A nanobody against a Thiotrichaceae DUF4166 protein

The surface our nanobody covers is a stretch of beta strands edged by loops, with charged side chains scattered among hydrophobic ones. It belongs to a DUF4166 domain-containing protein from Thiotrichaceae.

The target sequence: MKQKSLMQQALGEQWHKLPQALKNHYRVNEQGENSAEGKLNIYYPWFMQLPLTFMRLFGALVNRRGKNLDTKVSKTMKGDSEYWHRIIEFPNGKQINFNSIFVTNGHNEFIEYINSVLGLKMTAFVEDNKLRYESNGYVLKLGKLKIPIPEWLALGHASIVEWEYDKNDPQTFAMDFRIKHPLFGEVFCYEGKFITQLETESK

The starting nanobody: QVQLVESGGGLVQAGDSLRLSCAASGRRFALYTVGWFRQAPGKERERVASIEALGDSTDYADSVKGRFTISRDNAKRTLYLQMNTLKPEDTAVYYCAAEDSKGRYYWGQGTQVTVSS

Modelled complex:
Amino acid sequence: MKQKSLMQQALGEQWHKLPQALKNHYRVNEQGENSAEGKLNIYYPWFMQLPLTFMRLFGALVNRRGKNLDTKVSKTMKGDSEYWHRIIEFPNGKQINFNSIFVTNGHNEFIEYINSVLGLKMTAFVEDNKLRYESNGYVLKLGKLKIPIPEWLALGHASIVEWEYDKNDPQTFAMDFRIKHPLFGEVFCYEGKFITQLETESK
Amino acid sequence: QVQLVESGGGLVQAGDSLRLSCAASGRRFALYTVGWFRQAPGKERERVASIEALGDSTDYADSVKGRFTISRDNAKRTLYLQMNTLKPEDTAVYYCAAEDSKGRYYWGQGTQVTVSS
């Protein structure tokens, strides 16, 4: 049986409005798997170096800048959770692994857990032939408790935009991720171009 | 992993303009840093211009700044070099190149550009 990805569940009727490249990126095969590879640029202001380095102790985000960094993304759907693994390669041969677990949170909302404790609530929708995620607060998970954290008290508002950049190749897509804090401005961003493994389904 | 084919070379007069094209095979073109190199007889191959995979950042050799313009069209999988105000010193075989993630270069066959005085 074909399994719906979490993005398919979150978008519902809007799934059909996605450009084909994003459908190919966000679907999974019969084993619940998909992958993509591409290039990533990572930027952040100088004052974020120490906070991001501290957050790396908890496996969160990336604390190293770079341009045209080789990046591999794989996903695996297990039950009701979607596991994302990201490997970013830097020029000196160092790697940073940026992993997360997506779970549904009703309606068009999901939570991206970047470790066992910290999650980000996200709403996904399609606008102007692009996929957009907008954060809706943070969640601190302590055992069975889920404590909401307002965005201004944490890193700020996260926004993701993804789009098809080559209409003649439905396996290629681009993305832009940014966190903007109401007091400190843009505190983190990365942007990239990727080629997804799965092709458009026949039929 | 990528095949590159240059075109557009030829014989021109000093002061003329010429546009080189490089057709690339495969969808990975958009993910490569690509550029133009040239090699005059008896000299080492030198970088002329390059354009990064992300962000449209370009880089030019000092000898061609302001005269040459590199651009790319990912949908057509084509790299361009617009060469204006050509000089006899620009005479060389021009090569299209793509750089992979490990720093390896993939080269085209080259196209001859000859600028007569």

Numbering runs sequentially along each chain, with no antibody scheme. The structures are all models, so every effect on binding is a prediction. Each trial mutates the best nanobody so far, the parent sequence, and is compared with it. Mutated residues are always the binder's, and the residues they touch are the target's.

We begin with tyrosine in place of Arg28, a CDR1 residue salt-bridged to the target's Glu37, and phenylalanine in place of Leu54, which reaches from CDR2 to Lys39, Leu40, Asn41, Gly192 and Lys193. The pair is predicted to diminish binding, and we drop it. The variant cannot be placed reliably, and either mutation could be responsible.

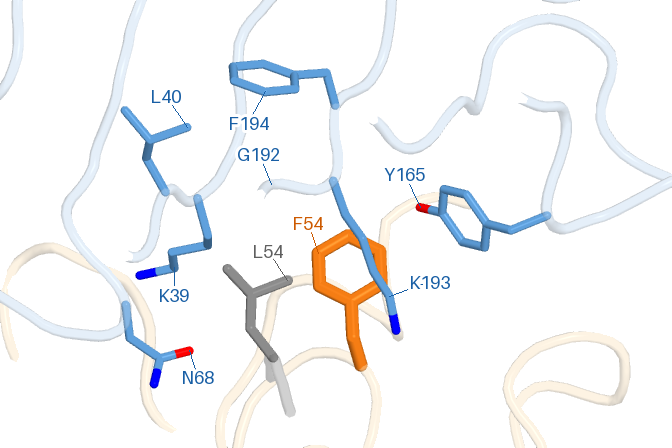
Phenylalanine in place of Leu54, overlaid on the earlier pose near target Lys39, Leu40 and Lys193, with the old side chain gray, the new one orange and target residues blue. Each close-up shows one of several predicted models, with close polar atoms joined by dashes; some don't hold up in repeat predictions, and the text doesn't count them.

Next comes phenylalanine in place of Leu31, which lies against the target's Gly38, Lys39, Lys193 and Ile195. This is predicted to diminish binding, so leucine stays. No dependable pose emerges; perhaps the ring is too bulky for a spot so close to the strands.

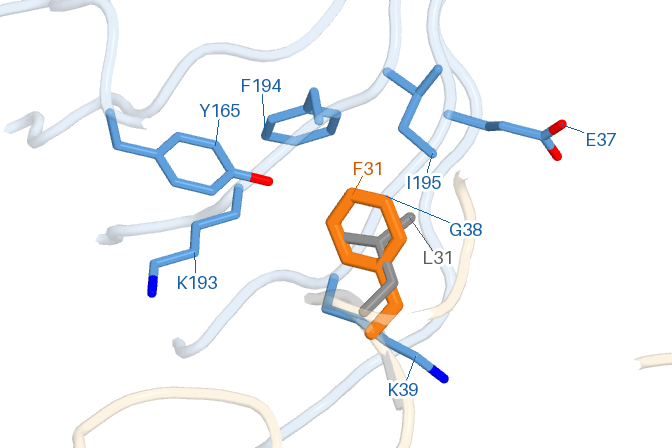
Phenylalanine in place of Leu31, near target Gly38, Lys39, Lys193 and Ile195.

Now take tyrosine in place of Thr33, which has no steady partner, and phenylalanine in place of Glu52, which hydrogen-bonds to the target's Asn68. Together they are predicted to diminish binding and are discarded. The pose is uncertain, leaving no contacts to explain why.

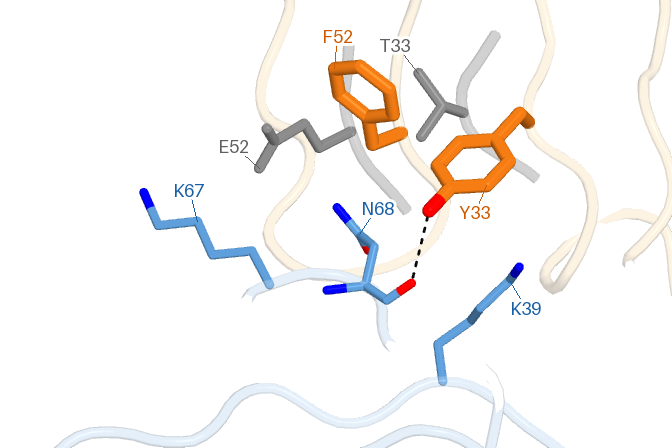
Tyrosine in place of Thr33 and phenylalanine in place of Glu52, near target Lys67 and Asn68.

In CDR1 we try methionine in place of Ala30, which touches the target's Tyr165, and isoleucine in place of Leu31, over Gly38 and Ile195. The combination is predicted to boost binding and becomes the parent sequence. Met30 extends to Thr172, Lys193 and Ile195, and its backbone hydrogen-bonds to Lys193, while Ile31 meets Glu37, Gly38 and Ile195. The binder's Ala53 and Asn74 gain hydrogen bonds to Lys193 and Tyr165, respectively. The loop probably fills the surface better, though neither mutation can claim that alone.

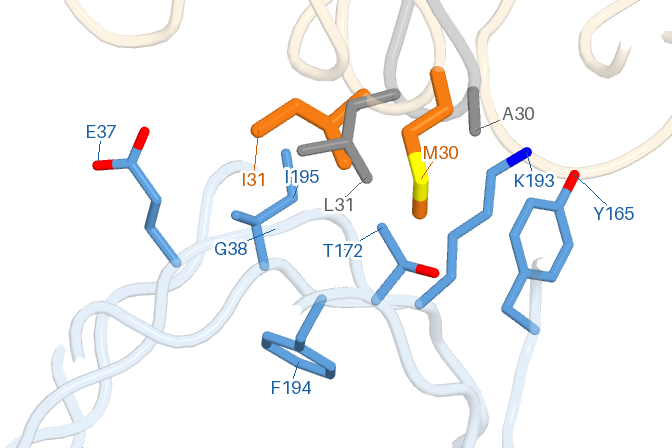
Methionine in place of Ala30 and isoleucine in place of Leu31, near target Tyr165, Lys193 and Ile195.

Then we put methionine in place of Leu54, which rests between the target's Lys39 and Lys193. The mutation is predicted to boost binding, and we carry it forward. Met54 keeps both lysines, Asn41 and a backbone hydrogen bond to Asn68, while trading Leu40 and Gly192 for contact with Glu191 and Asn68. A flexible, unbranched chain may settle more easily along the lysines' hydrocarbon stems.

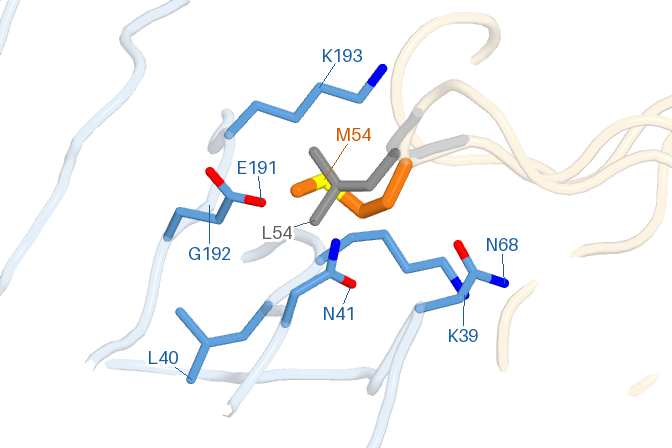
Methionine in place of Leu54, near target Lys39, Asn41, Glu191 and Lys193.

Consider glutamate in place of Ile31, beside the target's Glu37 and Ile195, with aspartate in place of Ser101, which touches Asp70 from CDR3. These are predicted to diminish binding sharply, and neither is kept. There is no trustworthy pose, but each puts an acid near a target acid, so repulsion is plausible.

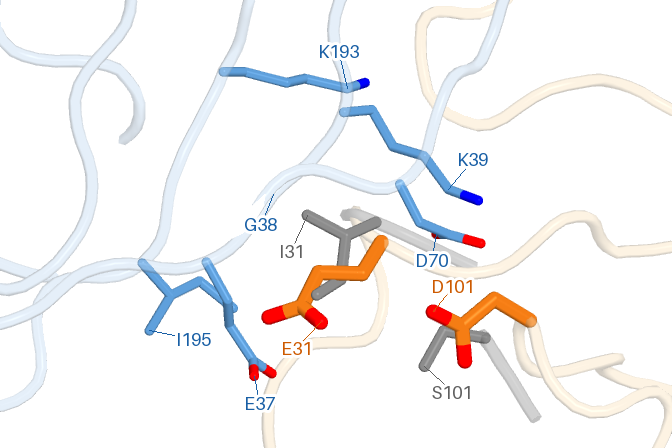
Glutamate in place of Ile31 and aspartate in place of Ser101, overlaid on the earlier pose near target Glu37 and Asp70.

Another trial pairs aspartate in place of Ser101, next to the target's Asp70, with asparagine in place of Ala53, which touches Lys39 and bonds through its backbone to Asn68 and Lys193. The parent sequence stands, as this variant is predicted to diminish binding greatly. Its placement is unresolved. The shared aspartate is a suspect, though asparagine might also crowd alanine's site.

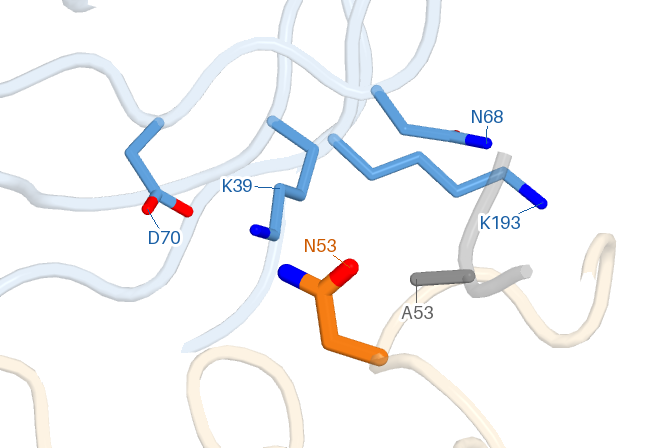
Asparagine in place of Ala53, near target Lys39, Asn68 and Lys193.

What about serine in place of Ile31, which covers the target's Glu37, Gly38 and Ile195? It is predicted to diminish binding steeply, and isoleucine remains. The model settles on no clear pose. Serine presumably offers too little hydrophobic bulk.

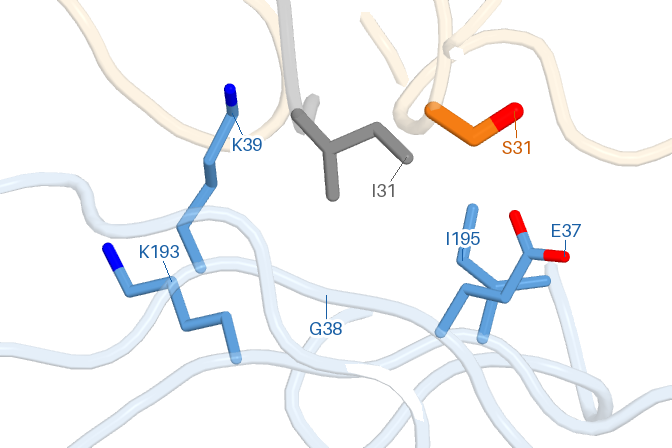
Serine in place of Ile31, near target Glu37, Gly38 and Ile195.

We also try serine in place of Arg28, which pairs with the target's Glu37 and now leans on Ile195. This is predicted to diminish binding heavily and is set aside. Again the pose is unreliable, but such a short side chain is unlikely to reach both partners.

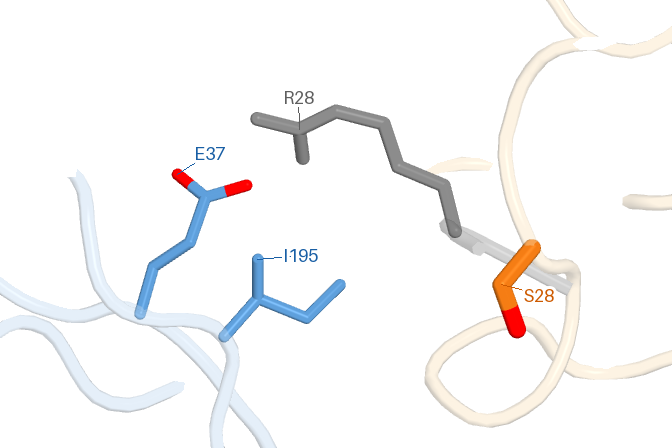
Serine in place of Arg28, overlaid on the earlier pose near target Glu37 and Ile195.

Next is tyrosine in place of Arg28, the partner of the target's Glu37 and Ile195, with proline in place of Glu52, which touches Asn68. The two are predicted to boost binding, giving a new parent sequence. Tyr28 hydrogen-bonds to Glu37 and lies against both it and Ile195, so the salt bridge appears dispensable. Pro52 still touches Asn68 and may stiffen CDR2. We cannot divide the credit, but the first trial's loss now looks more attributable to Phe54, albeit in a different background.

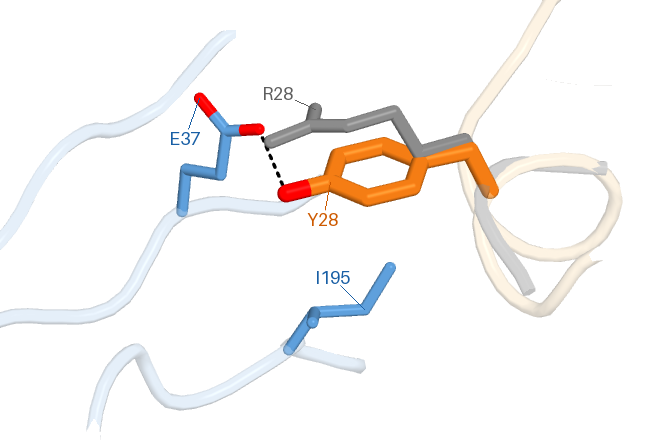
Tyrosine in place of Arg28, near target Glu37 and Ile195.

Now we put aspartate in place of Tyr28, with its contacts to the target's Glu37 and Ile195. The change is predicted to diminish binding severely, so tyrosine stays. Asp28 only grazes Ile195, and the binder's Met30 loses its backbone bond to Lys193. A short acid probably lacks reach and is repelled by Glu37.

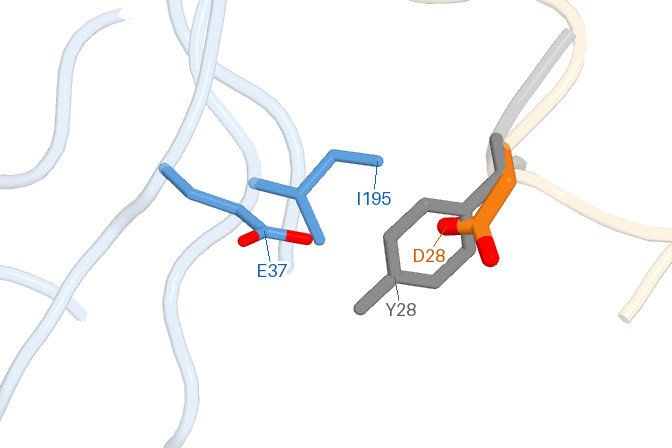
Aspartate in place of Tyr28, near target Glu37 and Ile195.

Take methionine in place of Tyr28, again at the target's Glu37 and Ile195, with aspartate in place of Gly55, which just brushes Asn41 and Lys67. We pass over this pair, which is predicted to diminish binding. Met28 holds Ile195 but loses Glu37. Asp55 touches Lys67, while the binder's Asp56 loses its salt bridge to that lysine. Either loss could matter.

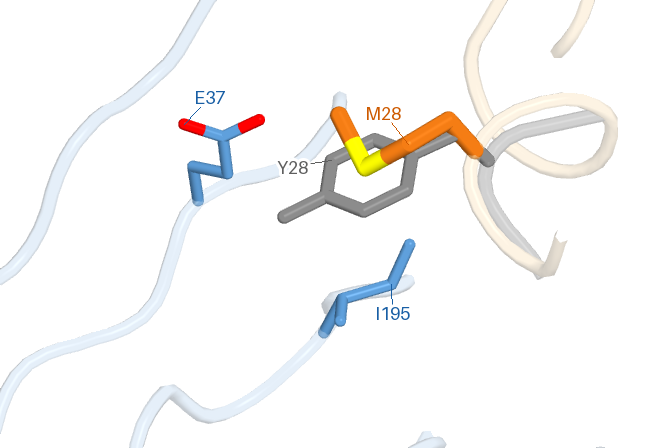
Methionine in place of Tyr28, near target Glu37 and Ile195.

The binder's Arg27 forms a salt bridge with the target's Asp169, hydrogen-bonds to Gln171 and touches Thr172 and Ile195. We try tyrosine in place of Arg27, with leucine in place of Ser101, the neighbor of Asp70. This is predicted to diminish binding substantially and is not adopted. Tyr27 retains only a contact with Asp169, Leu101 lies on Glu37, Gly38 and Lys39, and Tyr28 leaves Glu37. Lost charge pairing and a shifted CDR1 may both contribute.

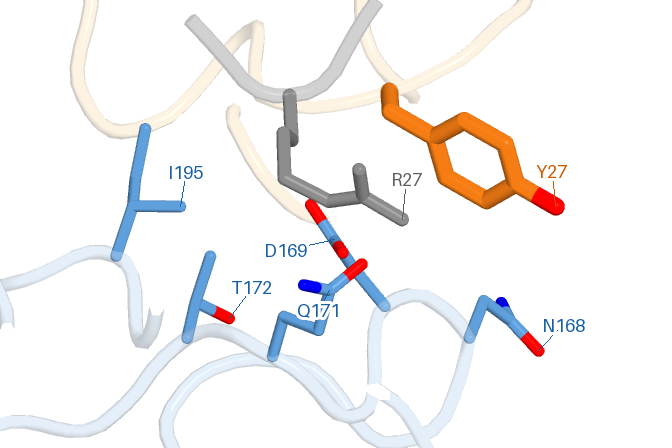
Tyrosine in place of Arg27, near target Asp169, Gln171, Thr172 and Ile195.

Here is asparagine in place of Arg27, the partner of the target's Asp169 and Gln171, with serine in place of Gly55, at the edge of Lys67. They are predicted to diminish binding markedly, leaving the parent sequence unchanged. Ser55 touches Lys67. Asn27 hydrogen-bonds to Asp169 but reaches nothing else, and both Tyr28 and Met30 lose their hydrogen bonds. Arginine's length and charge may brace the loop, though it is never replaced alone.

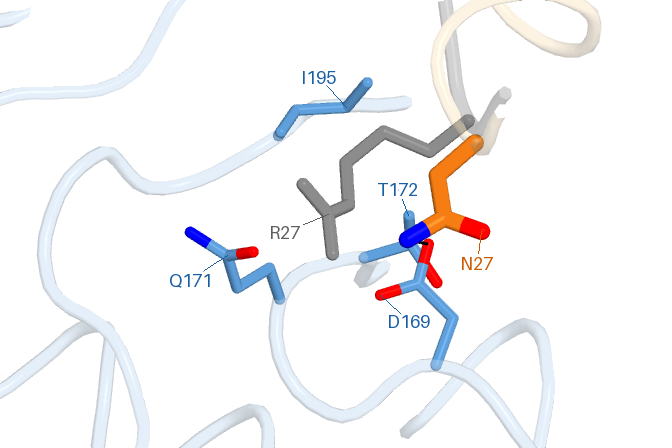
Asparagine in place of Arg27, near target Asp169, Gln171, Thr172 and Ile195.

We turn to alanine in place of Met30, which spans the target's Tyr165, Thr172 and Lys193 through Ile195, and leucine in place of Ile31, now touching Glu37 through Lys39, Lys193 and Ile195. Restoring these starting residues is predicted to diminish binding considerably, so we keep neither. Ala30 reaches only Tyr165, Leu31 misses both lysines, and the binder's Ala53 loses its bond to Lys193. This supports the value of the pair without separating its members.

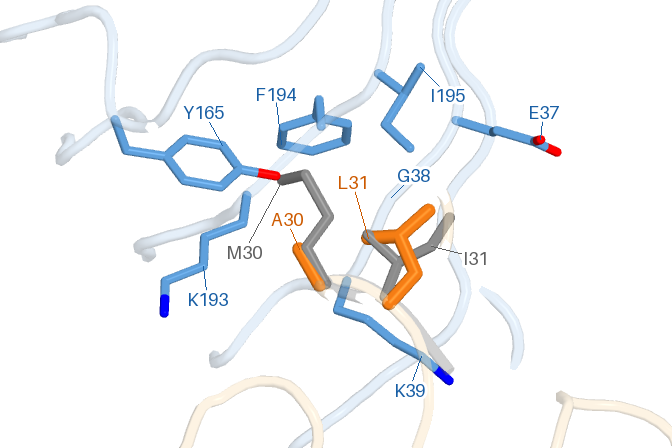
Alanine in place of Met30 and leucine in place of Ile31, near target Tyr165, Lys193 and Ile195.

The best design overall carries Tyr28, Met30, Ile31, Pro52 and Met54. It is predicted to bind far better than the start, with moderate confidence in the modeled interface.

Its sequence: QVQLVESGGGLVQAGDSLRLSCAASGRYFMIYTVGWFRQAPGKERERVASIPAMGDSTDYADSVKGRFTISRDNAKRTLYLQMNTLKPEDTAVYYCAAEDSKGRYYWGQGTQVTVSS

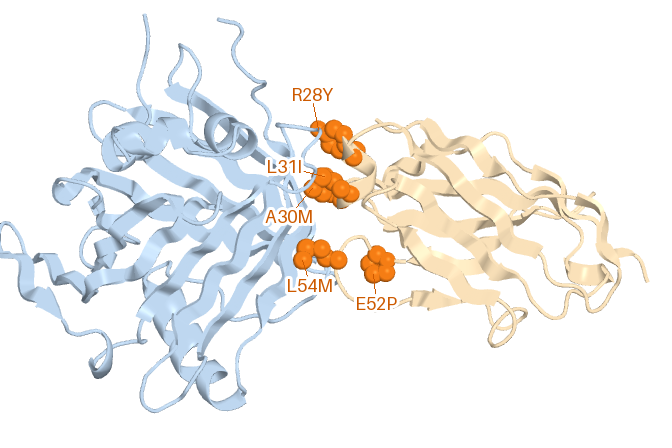
The final complex, with the target pale blue, the binder pale orange and side chains that differ from the start as orange spheres.

So what does this target want? The predictions favor an interface carried by CDR1 and CDR2. In CDR1, that means arginine at 27 for the target's Asp169, and at 28 a long hydrogen-bond donor, such as tyrosine, spanning Glu37 and Ile195. They favor methionine at 30 with isoleucine at 31, covering the target from Tyr165 across Ile195 to Gly38. In CDR2, they favor proline at 52, tested only alongside Tyr28, a small residue at 53, and flexible methionine at 54 between the target's Lys39 and Lys193.

They disfavor short side chains at binder positions 27 and 28, serine or phenylalanine at 31, and acids facing the target's Glu37. On the evidence of paired mutations alone, they also argue against aromatic rings at 27, 33, 52 and 54, and against aspartate at 101, opposite the target's Asp70.